Substitutions in a minibinder against the mRNA interferase MazF

The starting design is a 78-residue helical minibinder that lays its second and third helices against MazF, an mRNA interferase from Actinomycetes. All structures and outcomes here are model predictions, untested by experiment.

Target sequence: MRRGEMWRYSAKGPRGERLVLLVSSDGINDDPRRNWLLAVELAENDPRDLLAVPVPGRRWADASTVVRVYRRWLIEPVKVLDAETMDRVDAALRAALDL

Starting design: SEAELAREREEIAREIEGLERAVARGELALVEANREVFRLSSELFERATTAASRAATTRLFLDKSIKLAEIDRERRAQ

The two are predicted to dock like this:
């Protein structure tokens, strides 16, 4: 599992199964000792927010919703975003996180 | 009006070009430039009344933010 991969994420808890986009560094993603990764949630409807980046599949990567995800609850990869789309996600994250 | 928003997007793009030059010269930190681009873009975004106008403003924001990051990387590689 790598940065820029869209995954189906576990239905455990009140929010149910959802799509997430992995945004943690591959140094984190590739370390089997780390049980938690960082992701942004993928909205199904246009949030009408400057920080919500359109991504393939009629979804929006909402850079204001960075969340911690449990590695073992990532179910399966759905898509790998291209570099151009990830550049846009990165731009939104820098704006959201003052980086 | 939509025509007014299009003109304002062009004006903001020119203002952002000033920020790009300041970053290229090392006179403005990338994070400070990003804050200003976000502020200017947010003001237009909040006034947009159509999906097309919102999409155009988002495109401006993302493209300029990406360019700023590129300029900063090139400056630091010197």
């Amino acid at each position: 599992m790598r940065r820029g991969e869209m995954w189906r994420y576990s239905a455990k808890g009140p929010r149910g199964e959802r799509l997430v986009l992995l945004v943690s560094s591959d140094g984190i993603n590739d370390d089997p000792r780390r049980n938690w990764l960082l992701a942004v949630e993928l909205a199904e409807n246009d949030p009408r927010d400057l920080l919500a980046v359109p991504v393939p599949g009629r979804r929006w990567a909402d850079a204001s919703t960075v969340v911690r995800v449990y590695r073992r609850w990532l179910i399966e990869p759905v898509k790998v975003l291209d570099a151009e789309t990830m550049d846009r996600v990165d731009a939104a994250l820098r704006a959201a996180l003052d980086l | 009006s939509e025509a007014e928003l299009a003109r304002e997007r062009e004006e903001i793009a020119r203002e952002i070009e000033g920020l790009e030059r300041a970053v290229a010269r090392g006179e403005l930190a990338l994070v400070e430039a990003n804050r200003e681009v976000f502020r200017l873009s947010s003001e237009l975004f909040e006034r947009a009344t159509t999906a097309a106008s919102r999409a155009a403003t988002t495109r401006l924001f993302l493209d300029k933010s990406i360019k700023l990051a590129e300029i900063d990387r090139e400056r630091r590689a010197q």

On binder helix 2, Phe38 and Phe45 cover the target loop from Arg48 to Leu51. Binder Val31, Asn34 and Arg35 meet the target's C-terminal Asp98 and Leu99, with Asn34 hydrogen bonding to the Leu99 backbone and Arg35 forming a salt bridge to Asp98. On helix 3, Arg54 lies against the like-charged target Arg48, Phe61 spans target Leu50 and Ala95, and Leu62 and Ile66 rest on the target helix around Asp87 and Arg88. Each trial modifies the template, the best design so far, and is compared with it.

Trial 1 changes Ala69 to Leu and is predicted to be neutral. Like alanine, the larger side chain only grazes target Arg94. Despite small contact shifts elsewhere, the starting design remains the template.

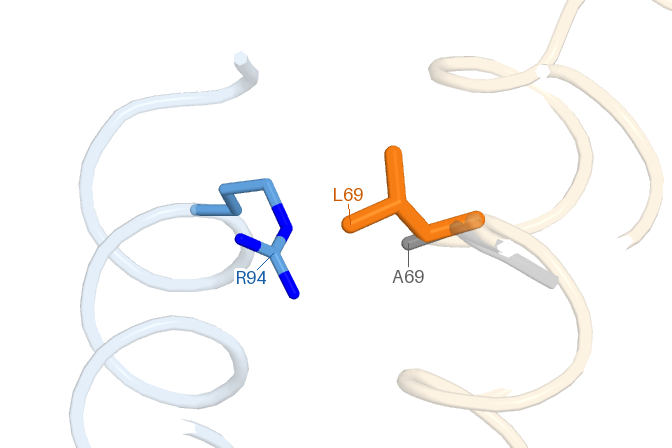
Ala69 to Leu beside target Arg94, with the old side chain gray, the new one orange and target residues blue. Only one of the repeated predictions is pictured each time, with dashes for its possible hydrogen bonds; only those that persist from model to model count as bonds in the text.

Trial 2, Phe61 to Trp, is predicted to weaken binding. The indole keeps target Leu50 and Ala95, adds Leu51 and Ala92, and hydrogen bonds to the Leu50 backbone, while binder Val31 loses target Leu99. The richer local contacts do not explain the result, and Phe61 stays.

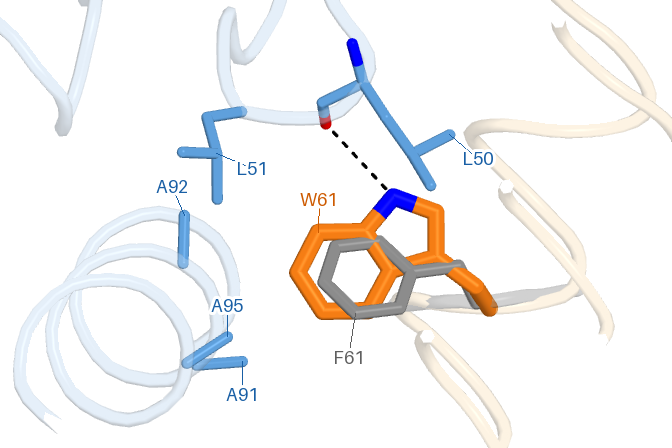
Phe61 to Trp among target Leu50, Leu51, Ala91, Ala92 and Ala95.

Trial 3, Phe45 to Leu, comes out far behind in the prediction. The phenyl ring lies across target Arg48, Asp49 and Leu50, and without it the model cannot place the binder reliably. A broad, flat side chain appears to be needed on this loop.

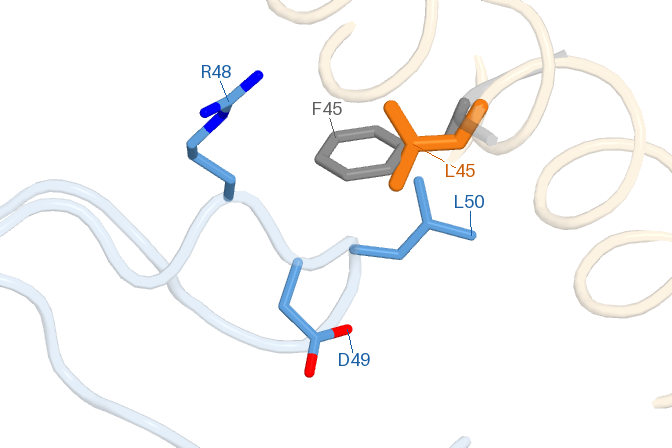
Phe45 to Leu with target Arg48, Asp49 and Leu50.

Trial 4 combines Ser42 to Gly, Phe45 to Leu and Leu62 to Ala, and predicted binding is much weaker. Leu45 reaches target Asp49 and Leu50 but misses Arg48. Gly42 still skims target Leu50, and Ala62 still meets Arg88. Given trial 3, losing the ring could suffice to explain the drop.

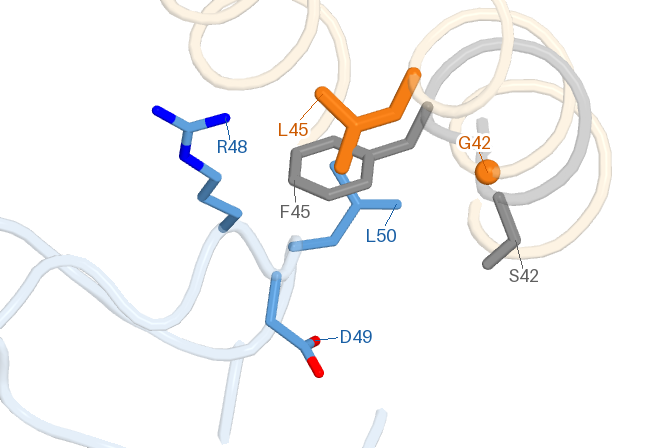
Phe45 to Leu and Ser42 to Gly near target Arg48, Asp49 and Leu50.

In trial 5, Ala69 to Tyr is predicted to be beneficial. The ring settles against target Arg94, which alanine and leucine only brush, and aromatic faces generally pair well with arginine. The shifts elsewhere also appear in the neutral leucine variant, so the ring contact is the likelier cause. This design becomes the template.

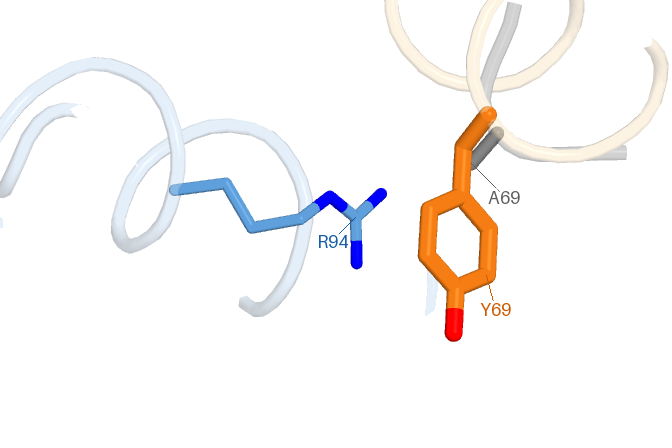
Ala69 to Tyr beside target Arg94.

Trial 6, Ile66 to Thr, ranks much lower. Isoleucine lies against target Asp87 and Arg88, whereas threonine hydrogen bonds to Arg94 instead. Other contacts rearrange, with binder Val31 leaving target Asp98 and binder Leu62 leaving target Val53. On this template, the hydrogen bond apparently cannot make up for the lost packing.

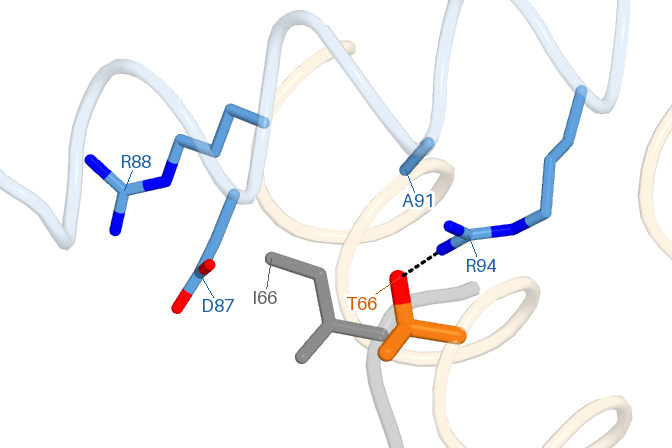
Ile66 to Thr with target Asp87, Arg88, Ala91 and Arg94.

Trial 7 changes Arg59 to Glu and is predicted to strengthen binding. The arginine has no lasting contact with the target, but glutamate forms a salt bridge with target Arg88. Offering that residue an opposite charge plausibly accounts for the gain, and Glu59 joins Tyr69 in the template.

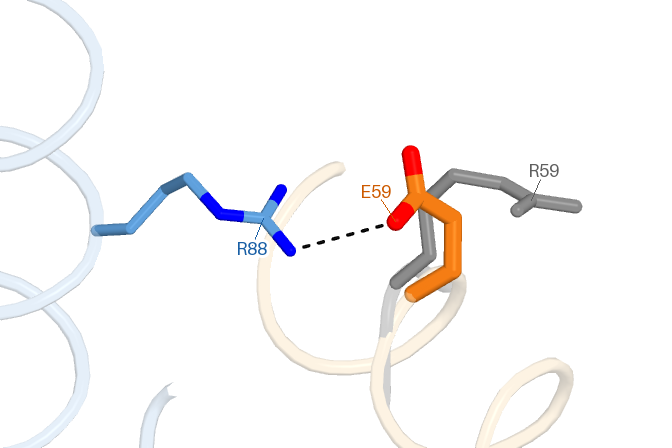
Arg59 to Glu beside target Arg88.

With Asn34 to Ile, Glu43 to Arg and Ile66 to Thr, trial 8 comes out behind in the prediction. Asn34 only brushes target Leu99 in the template, while Ile34 lies against Arg94 and Ala95. Position 43 stays clear of the target. Thr66 makes only glancing contact with target Asp87 and Ala91, and binder Glu59 loses its bridge to Arg88. These losses may outweigh the new packing, although the individual effects are unresolved.

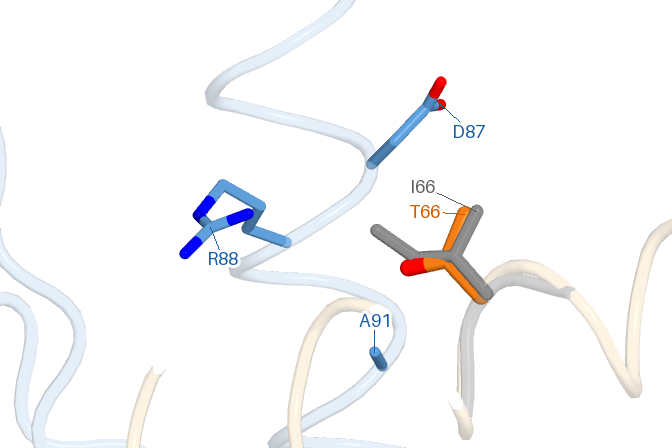
Ile66 to Thr with target Asp87, Arg88 and Ala91.

Trial 9 repeats Ile66 to Thr alone, now with Glu59 present, and is predicted to be strongly deleterious. Threonine again gives up target Asp87 and Arg88, and merely grazes Ala91 and Arg94. As in trial 6, leaving that patch uncovered seems costly.

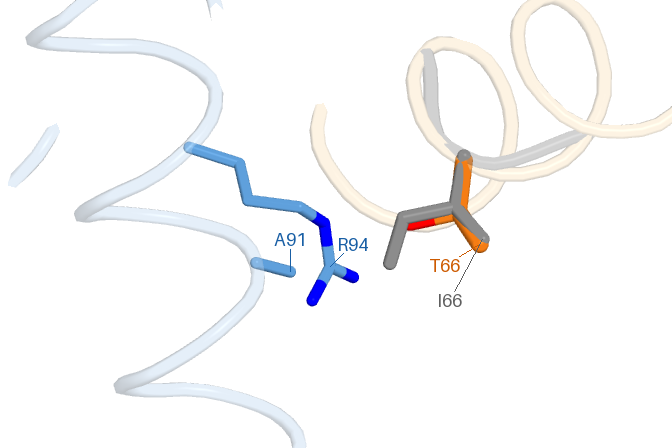
Ile66 to Thr near target Ala91 and Arg94, with the old binder superimposed on the new pose.

Trial 10 introduces Ser42 to Phe, Asp63 to Gln and Tyr69 to Glu, and ranks lower. Phe42 makes fuller contact with target Leu50, and Glu69 stays against target Arg94 and adds a salt bridge. However, neutral Gln63 loses the bridge that Asp63 makes to target Arg88 in the template, and binder Val31 parts from target Asp98. The lost charge pair may contribute, but no substitution is tested separately.

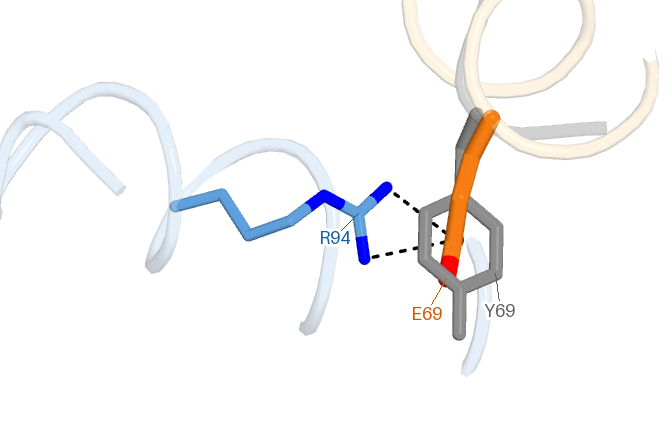
Tyr69 to Glu beside target Arg94.

Leu44 to Val, in trial 11, leaves predicted binding about the same. Neither side chain engages the target, and the template keeps leucine.

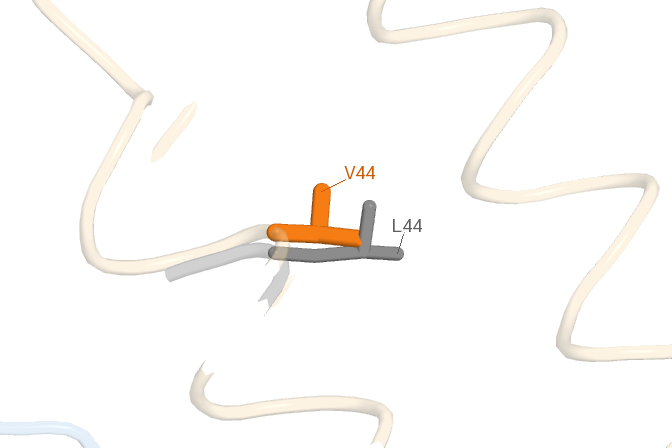
Leu44 to Val, with no target residue near enough to draw.

Trial 12, Ser41 to Leu, is predicted to be neutral. Both residues contact target Leu50, and binder Thr58 gains a hydrogen bond to its backbone. More hydrophobic bulk here brings no evident advantage, so Ser41 stays.

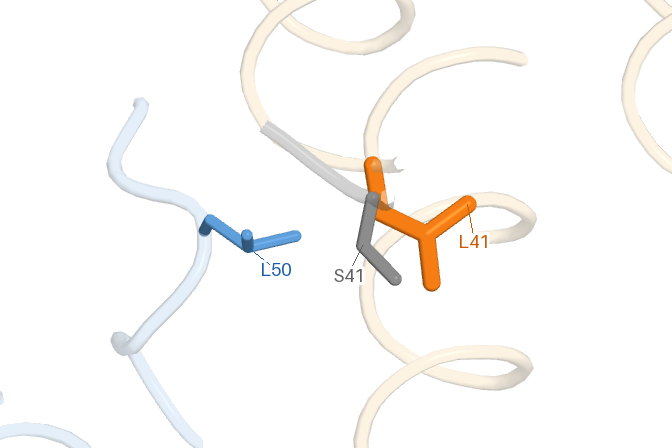
Ser41 to Leu beside target Leu50.

Trial 13 combines Asn34 to Ile, Ile66 to Thr and Tyr69 to Val, and comes out ahead in the prediction. Ile34 rests on target Arg94 and Ala95, while Val69 only skims Arg94. This time Thr66 keeps target Asp87 and Arg88, and binder Phe38 and Phe61 gain target Ala95 and Ala92, respectively.

Trial 8 shares Ile34 and Thr66 but has Arg43 and Tyr69. One interpretation is that a smaller residue at 69 lets Ile34 and Thr66 seat together, though no variant isolates this effect. All three substitutions enter the template.

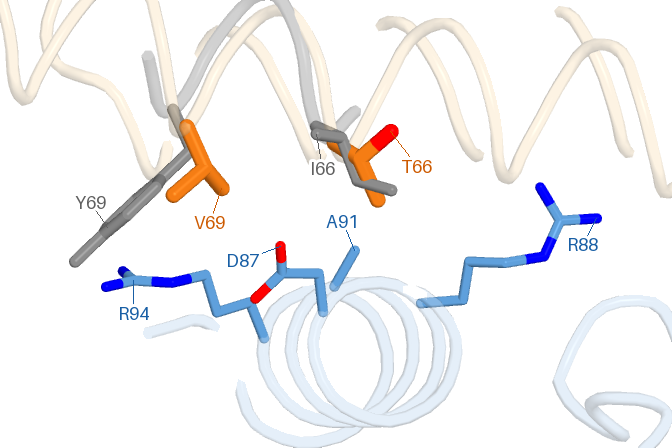
Ile66 to Thr and Tyr69 to Val with target Asp87, Arg88, Ala91 and Arg94.

In trial 14, Ser1 to Gly ranks level with the template and is not adopted. The binder's N-terminal residue is away from the interface in both designs. Binder Phe61 loses target Leu51 at no apparent cost.

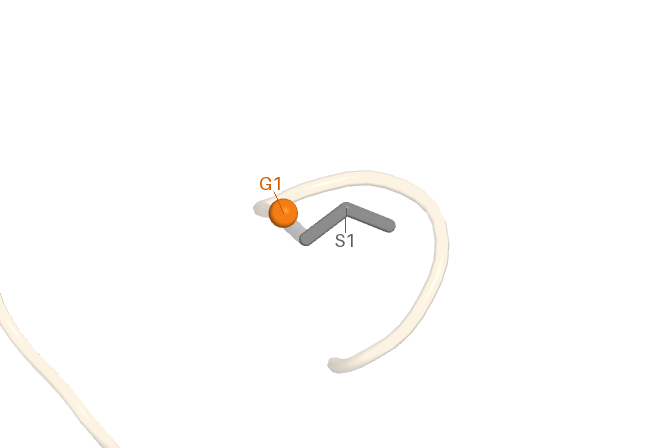
Ser1 to Gly, with no target residue near enough to draw.

Trial 15 changes Arg54 to Tyr, Glu59 to Leu and Ser65 to Gln, and is predicted to weaken binding greatly. In the template, these positions lie against target Arg48, bridge to Arg88 and graze Ala91, respectively. The variant has no reliable placement, so its contacts cannot be read. Leucine cannot form the salt bridge, but the other substitutions may matter too.

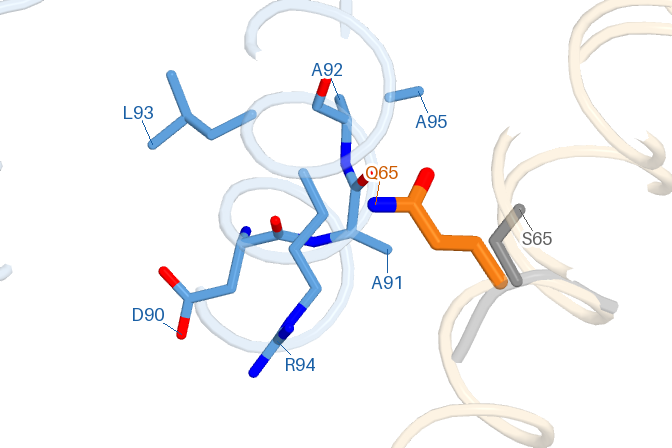
Ser65 to Gln near target Asp90 through Ala95, with the variant superimposed on the earlier design's pose.

Trial 16, Lys64 to Gly, is predicted to be neutral. Glycine generally destabilizes helices, but neither residue engages the target here and no penalty is apparent. Lys64 is retained.

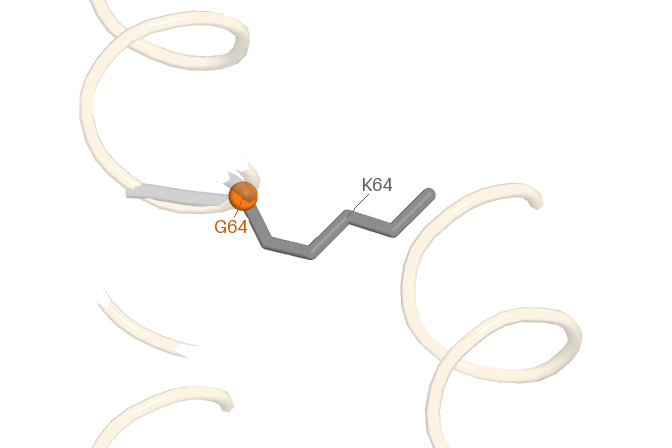
Lys64 to Gly, with no target residue near enough to draw.

With Leu30 to Met, Phe45 to Arg and Arg54 to Tyr in trial 17, predicted binding is far weaker. Met30 contacts target Arg94 more fully, and Tyr54 stays against target Arg48 without the like charge. Arg45 hydrogen bonds to the Arg48 backbone and touches Leu50, but no longer covers Arg48 and Asp49. Binder Phe38, Phe61 and Thr66 also lose contacts with the target helix. Removal of Phe45 is a likely contributor, although Tyr54 appears in trial 15 too and cannot be excluded.

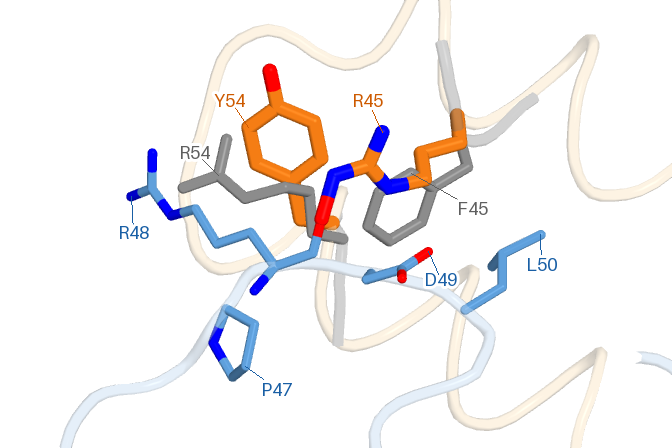
Phe45 to Arg and Arg54 to Tyr beside target Pro47, Arg48, Asp49 and Leu50.

Trial 18, Leu62 to Ala, is predicted to be highly deleterious. Leucine spans target Val53, on a strand, and Arg88, whereas alanine reaches only Arg88. Binder Ser41 and Phe61 also lose target Leu50 and Leu51, respectively, and the Asp63 salt bridge disappears. Leucine's bulk probably helps seat the surrounding interface, so its removal may also contribute in trial 4.

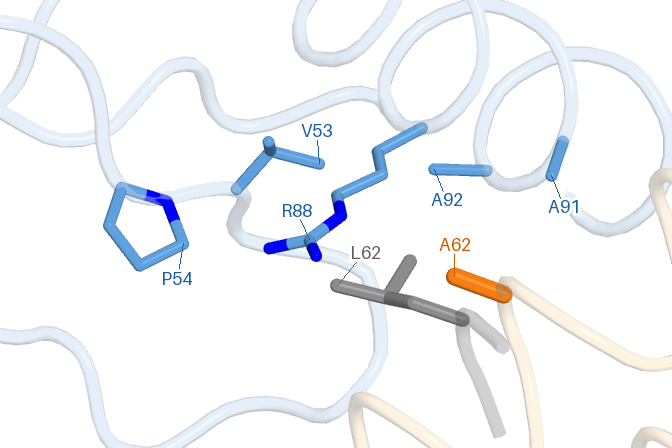
Leu62 to Ala among target Val53, Pro54, Arg88, Ala91 and Ala92.

The best design overall is that of trial 13, which ranks far above the starting design and has a confidently predicted interface. Relative to the start, it carries Asn34 to Ile, Arg59 to Glu, Ile66 to Thr and Ala69 to Val.

Final design: SEAELAREREEIAREIEGLERAVARGELALVEAIREVFRLSSELFERATTAASRAATTELFLDKSTKLVEIDRERRAQ

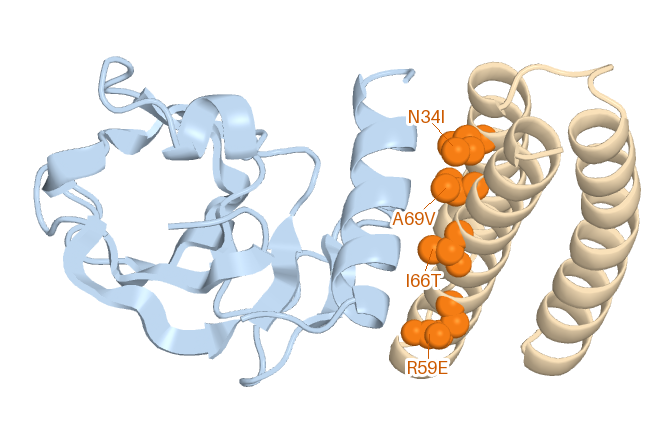
The final complex, with the target pale blue, the binder pale orange and side chains that differ from the start as orange spheres.

Against this target, the predictions favor a hydrophobic center bordered by complementary charges. Binder Phe45 should cover the target loop from Arg48 to Leu50, and Leu62 should span target Val53 and Arg88. Phe38 and Phe61 join the loop's leucines to the target helix, with Ile34 against target Arg94 and Ala95. At the edges, binder Glu59 and Asp63 pair with target Arg88, while Val31 and Arg35 hold the target's C-terminal tail.

Position 66 appears to need a side chain that stays on target Asp87 and Arg88. Isoleucine does so with Tyr69, whereas threonine is favored only together with Ile34 and Val69. The predictions argue against replacing Phe45, shrinking Leu62, enlarging Phe61 to tryptophan or introducing Thr66 alone, and suggest preserving the acidic partners of target Arg88. The substitutions tried at positions 1, 41, 44 and 64 make little predicted difference, and an added hydrogen bond or salt bridge does not by itself ensure stronger predicted binding.